Researcher: The target is a Cupin 2 conserved barrel domain protein from Ktedonobacterales: MAIVRATESPRFDLPGVHFFGLLAPGRGSTELCTWRLEVDPVAGANGEPHQLDHEEVFVILEGSLTITIDGQAFDLGAGDALAVPARSLLSVANRTSAKASALVCIQAGFRATMASGEEIGTPPWAV

The starting binder is a nanobody: QVQLVESGGGLVQAGGSLRLSCAASGFTFSNNYMYWYRQAPGKEREWVAAIFDGDSSLRYADSVKGRFTISRDNAKNTVYLQMNSLKPEDTAVYYCNVLFIDPDGKLRSYWGQGTQVTVSA

Predicted complex (target, then binder):
């Protein structure tokens, strides 16, 4: 059993996109990772497409996100959920003027790879 | 650029110890996560340990907690993995990995070539 308090969540920032680590193997979980994602207004379009070796779930908490899977865009609003298949090319954007946030869940130990084939490994918010 | 070179692997009996080193160059050693991964024959590469510069935030996989210790020496641009109470199932190639955010705000990842650890029964 593990509890991660929001006030203890490690934060990682890319331009326009913010990751807040929750459950992870390094924070007491064994099978699943979770983090909170925040995407600034009109941001995320500069993110490079990537793929993950496990299914990734998004649950939209606030605002709206456009999630592109293998070149096809899907608009999601608060309360919506999406499962991204393993090895699908993925990018996330907020095309609106309001901040958007989502809960993300994926199998522990997952590895990320860029569209170029460069292996990233497990992001720091997920360990 | 970026270069990571692992060393310190070898053959050791079960219950023994080894200390792996990863010498890093070609990037600012601060503002990054340094990782150890391992890959046993026929298996997927798996995360072992992580250390974040500046705060000693340490993370370990459950299979190595209490036996392995990650540390870093910024003066030598080197990260270490002290492996105690080694078991045959620790046999693997051990890789050093760095993730950092470059000046343009992009996440970058680099891997070493690996060092073999073999633990005999």
């Amino acid at each position: 059993m593990a509890i991660v308090r929001a006030t203890e969540s490690p934060r990682f920032d890319l331009p326009g996109v913010h990751f807040f680590g929750l459950l992870a193997p390094g924070r007491g979980s064994t099978e699943l990772c979770t983090w909170r994602l925040e995407v600034d207004p009109v941001a995320g379009a500069n993110g490079e497409p990537h793929q993950l070796d496990h299914e990734e779930v998004f649950v939209i908490l606030e605002g709206s996100l456009t999630i592109t899977i293998d070149g096809q865009a899907f608009d999601l609003g608060a309360g919506d959920a999406l499962a991204v298949p393993a090895r699908s090319l993925l990018s996330v954007a907020n095309r609106t003027s309001a901040k958007a946030s989502a809960l993300v869940c994926i199998q522990a130990g997952f590895r990320a790879t860029m569209a170029s084939g460069e292996e990233i490994g497990t992001p720091p918010w997920a360990v | 650029q970026v270069q990571l070179v692992e060393s310190g692997g070898g053959l050791v009996q079960a219950g023994g110890s080894l200390r792996l080193s990863c010498a890093a160059s070609g990037f600012t050693f601060s503002n990054n996560y340094m990782y150890w991964y391992r890959q046993a024959p026929g298996k997927e590469r798996e995360w072992v340990a992580a250390i974040f510069d500046g705060d000693s935030s340490l993370r370990y996989a459950d299979s190595v907690k209490g036996r392995f210790t990650i540390s870093r020496d910024n003066a030598k641009n080197t990260v270490y993995l002290q492996m105690n109470s080694l078991k045959p199932e620790d046999t693997a190639v051990y890789y050093c990995n760095v993730l950092f955010i470059d000046p343009d705000g992009k996440l970058r990842s680099y891997w070493g070539q690996g060092t073999q650890v073999t633990v005999s029964a």

Where do they meet?

Modeller: Mainly along the target's loop residues from E118 to V127, with contributions from its F12 to P15, P25 to R27, E48 and R111. Numbering is sequential along each chain, not by antibody convention. Every structure and binding outcome here is computed rather than measured.

Researcher: The binder's D53, in CDR2, has no lasting target contact. True or false: the D53->P variant is predicted to bind less tightly than the start.

Modeller: False; it is predicted to bind more tightly and becomes the running best. Proline makes no lasting contact either, but binder L107 now rests against target I120, suggesting an indirect effect.

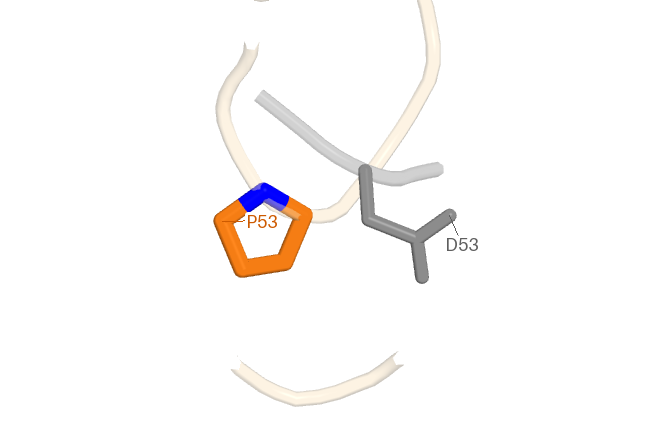
D53->P, with no target residue near enough to draw; close-ups show old side chains gray, new ones orange and target residues blue. Each close-up shows one of several predicted models, with close polar atoms joined by dashes; the text follows the consensus of the predictions, so the two can differ.

Researcher: In CDR1, Y35 hydrogen-bonds to the target's T122 backbone and touches its V127. In CDR3, G105 grazes target L14 and P15, and R108 pairs with target E118. What is the net effect of Y35->G/G105->S/R108->K?

Modeller: A large predicted loss in binding, with no reliable placement on the target. Removing the tyrosine ring may be responsible, but these mutations cannot be separated.

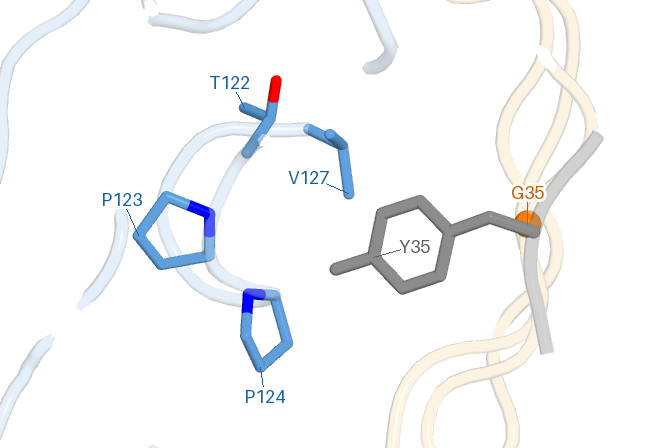
Y35->G, overlaid on the earlier pose, with target T122, P123, P124 and V127.

Researcher: CDR2's R59 lies against target G26 and V127, near the target's similarly charged R27. Characterise the outcome of R59->G.

Modeller: Greatly impaired predicted binding, with no convincing complex. Glycine removes the repulsion, but probably sacrifices useful packing and loosens the backbone.

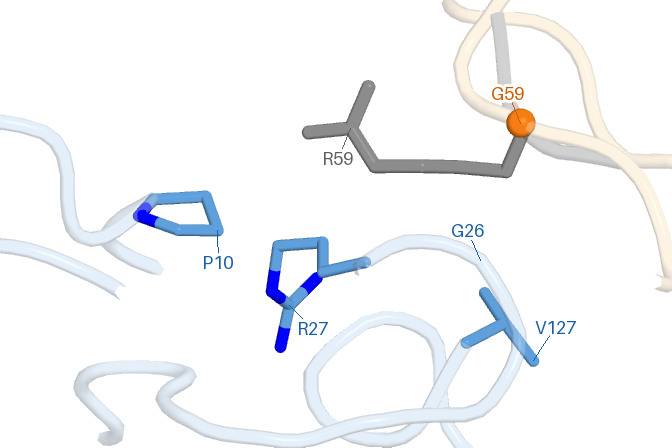
R59->G, overlaid on the earlier pose, with target G26, R27 and V127.

Researcher: CDR1's Y33 contacts target F12 and P124, and CDR3's I101 meets target L14. True or false: Y33->F/I101->L weakens predicted binding relative to the running best.

Modeller: True, by a wide margin, and the docking becomes uncertain. Both mutations are conservative, and the earlier contacts do not explain the loss.

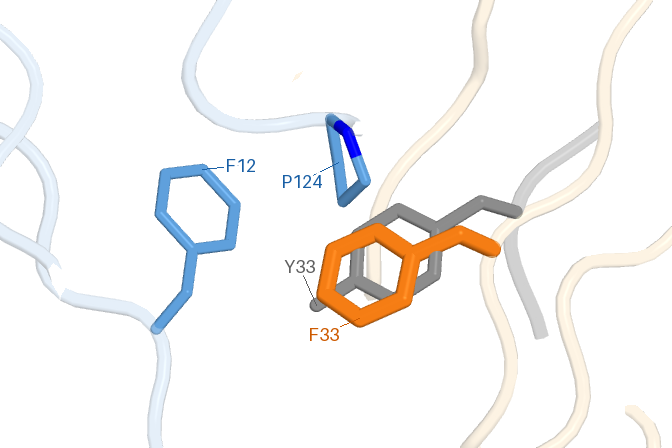
Y33->F beside target F12 and P124.

Researcher: CDR1's F29 has no persistent contact, and binder R59 still touches target G26 and V127. CDR3's S109 hydrogen-bonds with target E118, E119 and I120, also resting on the last. What is the net effect of F29->S/R59->Y/S109->A?

Modeller: A net gain in predicted binding, so all three carry forward. Y59 keeps the packing without repelling target R27, which plausibly helps, though no mutation is isolated. A109 retains the backbone bond to target E118 and the packing against I120, but loses serine's other bonds. Framework W47 and W111 lose touch with target G26 and G121, respectively.

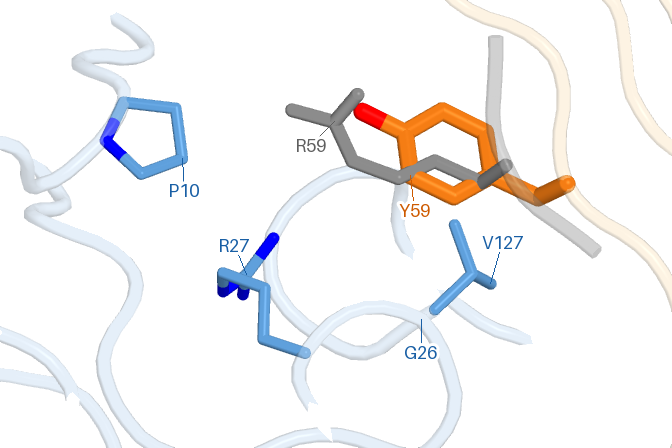
R59->Y beside target G26, R27 and V127.

Researcher: CDR3's L99 leans on target I120. Characterise the outcome of L99->E.

Modeller: Severely impaired binding is predicted, with no dependable pose. A carboxylate is probably costly beside hydrophobic I120 and the target's acidic E119.

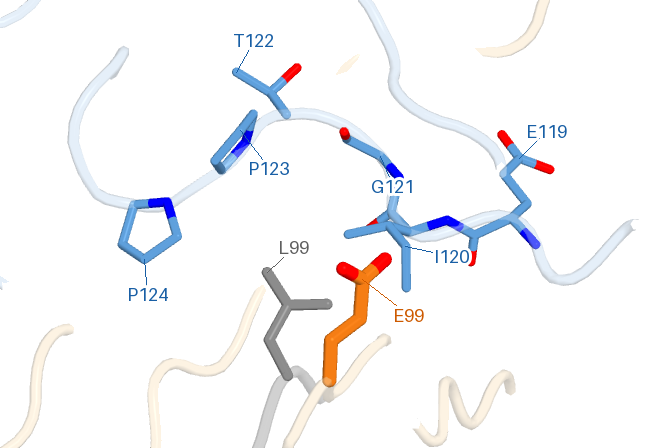
L99->E, overlaid on the earlier pose, with target E119 through P124.

Researcher: Binder R108 lies along target E118 and forms a salt bridge with it. True or false: the R108->G variant is expected to bind less tightly than the running best.

Modeller: True, far less tightly in the prediction, and its position is unresolved. Losing the charge pair and making CDR3 more flexible could both contribute.

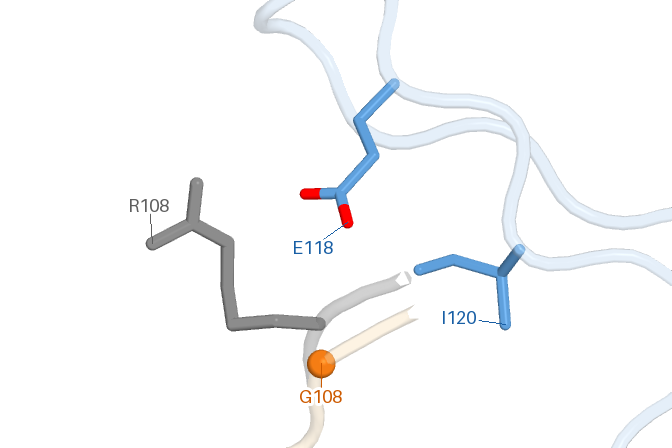
R108->G beside target E118 and I120.

Researcher: Binder Y35 still bonds to the target's T122 backbone. What is the net effect of Y35->E?

Modeller: A large loss in modelled binding, leaving no trustworthy contacts. Glutamate probably cannot reproduce that bond, and brings charge near the target's prolines.

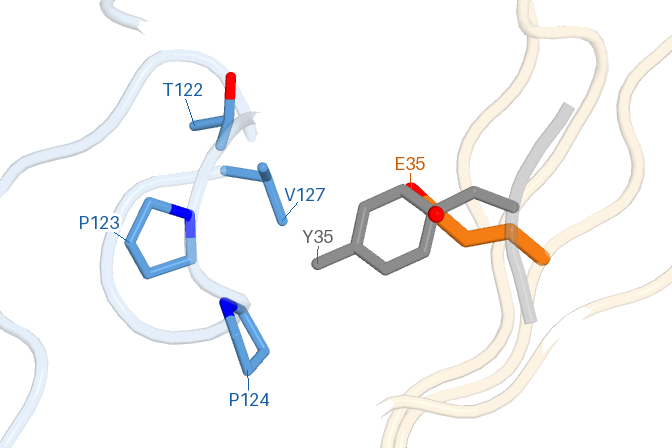
Y35->E beside target T122, P123, P124 and V127.

Researcher: Binder A109 touches target I120 and bonds through its backbone to target E118. Characterise the outcome of A109->I.

Modeller: Predicted binding is greatly impaired, with no settled arrangement. Serine and alanine both fit, so branched isoleucine may crowd the closely approaching backbones.

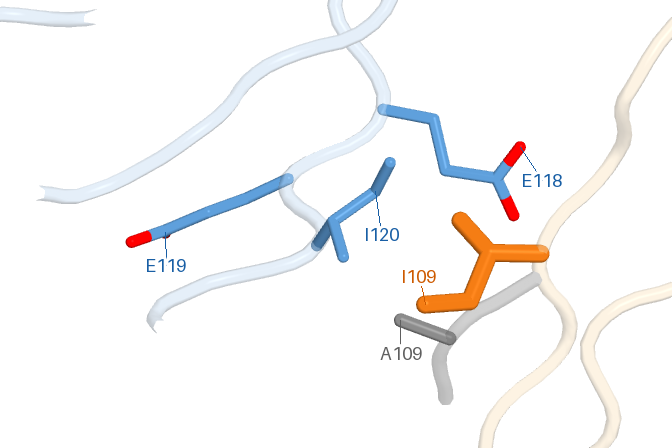
A109->I beside target E118, E119 and I120.

Researcher: CDR2's F52 covers target P124 and V127, while binder G105 skims target L14 and P15. True or false: F52->L/G105->S weakens predicted binding.

Modeller: True, sharply, and no clear binding mode emerges. Leucine may cover that patch poorly, or serine may disturb a turn that needs glycine.

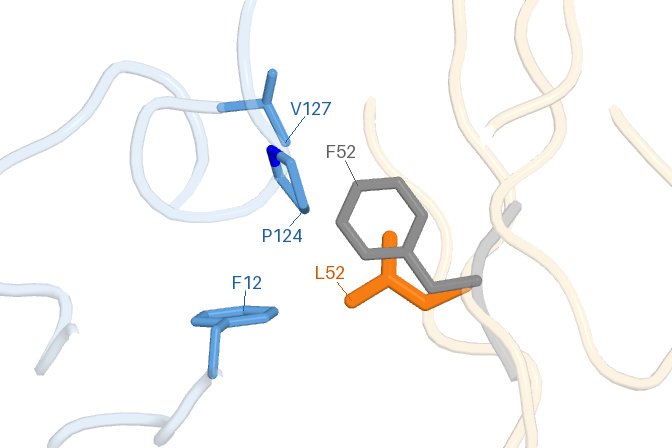
F52->L, overlaid on the earlier pose, with target F12, P124 and V127.

Researcher: Binder Y35 holds the target's T122 backbone, while binder R108 and A109 engage its E118 and I120. What is the net effect of Y35->D/R108->Y/A109->I?

Modeller: A large predicted loss, without a credible pose. A109->I is damaging alone and may suffice; losing tyrosine's hydrogen bond and arginine's salt bridge could add to it.

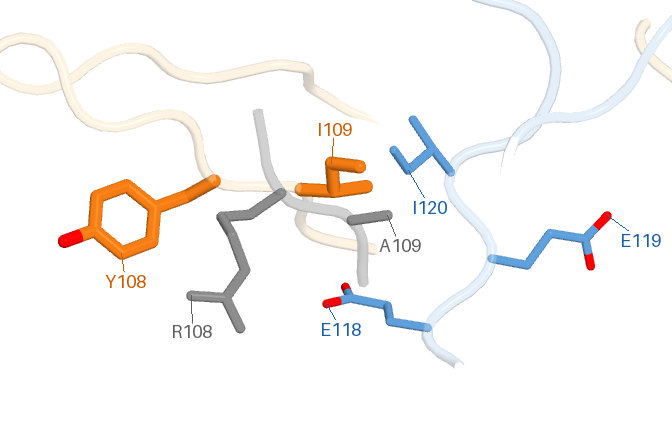
A109->I and R108->Y beside target E118, E119 and I120.

Researcher: CDR3's L99 and L107 both meet target I120, near binder Y35's bond to target T122. Characterise the outcome of Y35->W/L99->F/L107->I.

Modeller: Heavily impaired binding is expected, and the interface is undefined. The side chains remain hydrophobic, so size or shape may be the problem, though no single mutation can be blamed.

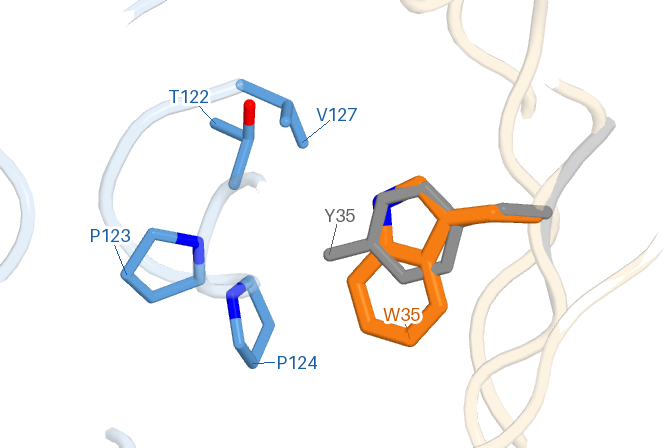
Y35->W, overlaid on the earlier pose, with target T122, P123, P124 and V127.

Researcher: Binder F52 and Y59 share target V127, also touching its P124 and G26, respectively. True or false: the F52->L/Y59->R variant is predicted to bind less tightly than the running best.

Modeller: True, much less, with no reliable docking. Earlier designs dock with R59, so suspicion falls on F52->L, although renewed repulsion from target R27 may contribute.

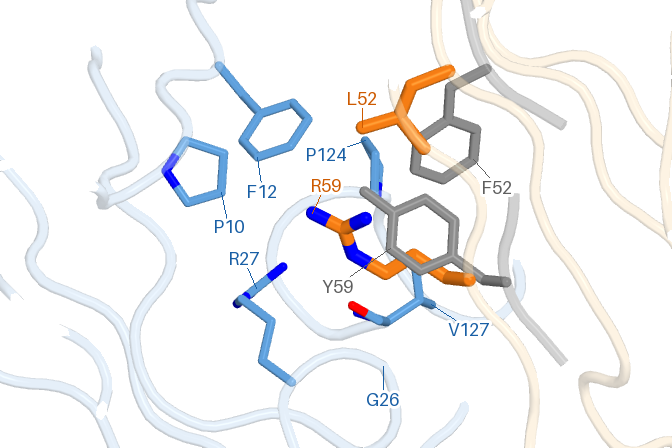
Y59->R and F52->L beside target G26, R27, P124 and V127.

Researcher: What is the net effect of Y35->N, replacing the binder tyrosine bonded to target T122?

Modeller: A large loss in computed binding, and placement is uncertain. Asparagine can donate a hydrogen bond, but probably lacks the reach and packing surface of tyrosine.

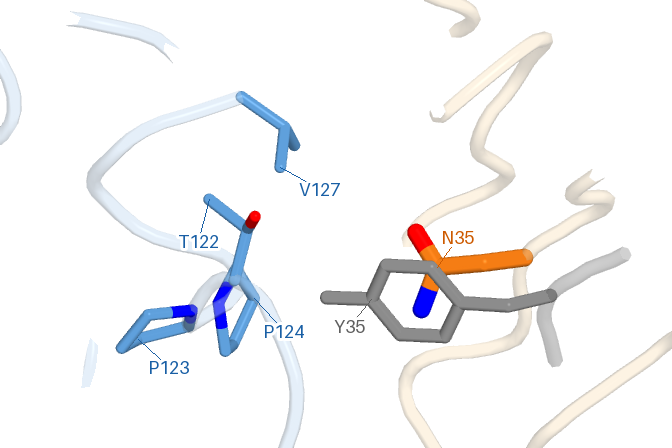
Y35->N beside target T122, P123, P124 and V127.

Researcher: Neither F100 nor D104, in CDR3, consistently touches the target. Characterise the outcome of F100->Y/D104->E.

Modeller: Improved predicted binding, making this the running best. Neither new residue makes lasting contact, although framework E44 now packs against target R111. The contacts offer no direct explanation.

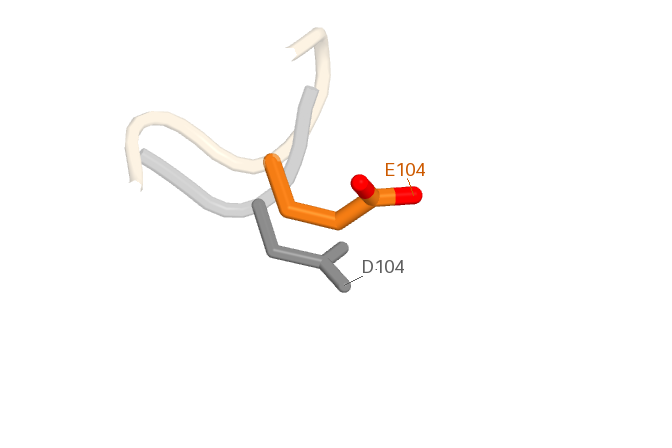
D104->E, with no target residue near enough to draw.

Researcher: Binder F52 rests on target P124 and V127. Binder G105 brushes target L14 and P15, and binder L107 now only grazes target L14, I120 and W125. True or false: F52->Y/G105->R/L107->F weakens predicted binding.

Modeller: True, greatly, with no convincing complex. Each mutation adds bulk, so crowding is plausible, but its source is unclear.

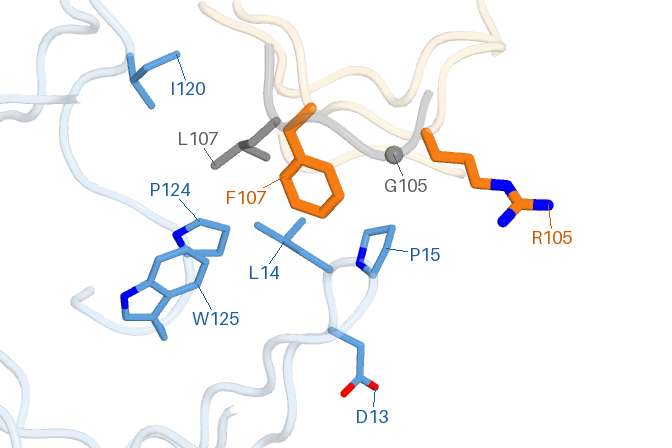
L107->F and G105->R, overlaid on the earlier pose, with target L14, P15, I120 and W125.

Researcher: Which design is best overall?

Modeller: The one carrying F29->S/D53->P/R59->Y/F100->Y/D104->E/S109->A, with a confidently modelled interface and far better predicted binding than the start: QVQLVESGGGLVQAGGSLRLSCAASGFTSSNNYMYWYRQAPGKEREWVAAIFPGDSSLYYADSVKGRFTISRDNAKNTVYLQMNSLKPEDTAVYYCNVLYIDPEGKLRAYWGQGTQVTVSA

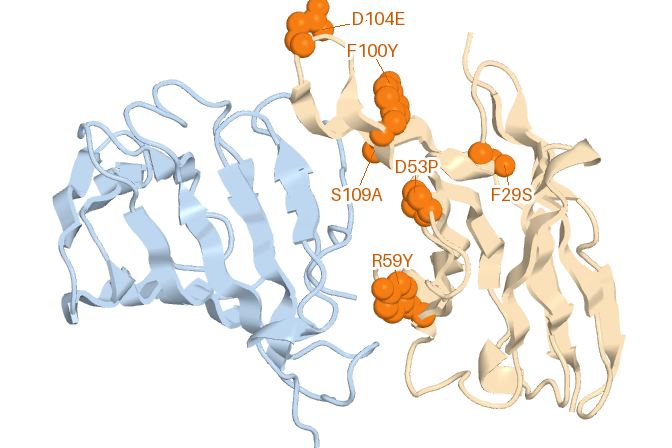
The final complex, target pale blue and binder pale orange, with side chains that differ from the start as orange spheres.

Researcher: What does this target want from a binder?

Modeller: The predictions favor hydrogen bonds along the target's final loop: binder Y35 and Y37 to its T122 backbone, W111 to its E119 backbone, and the A109 backbone to its E118. Around these, they favor aromatic binder residues at 33, 47, 52 and 59, covering target F12, P25, G26, P124 and V127, with aliphatic L99 and I101 against target I120 and L14. Binder E44, K106 and R108 supply opposite charges to target R111, E48 and E118, respectively.

They also favor keeping the binder's position 109 small and its position 35 tyrosine, while avoiding an acid at 99 or glycine at 59 or 108. Replacing binder Y33, F52, I101, G105 or L107 looks risky too, though that evidence comes only from combined mutations.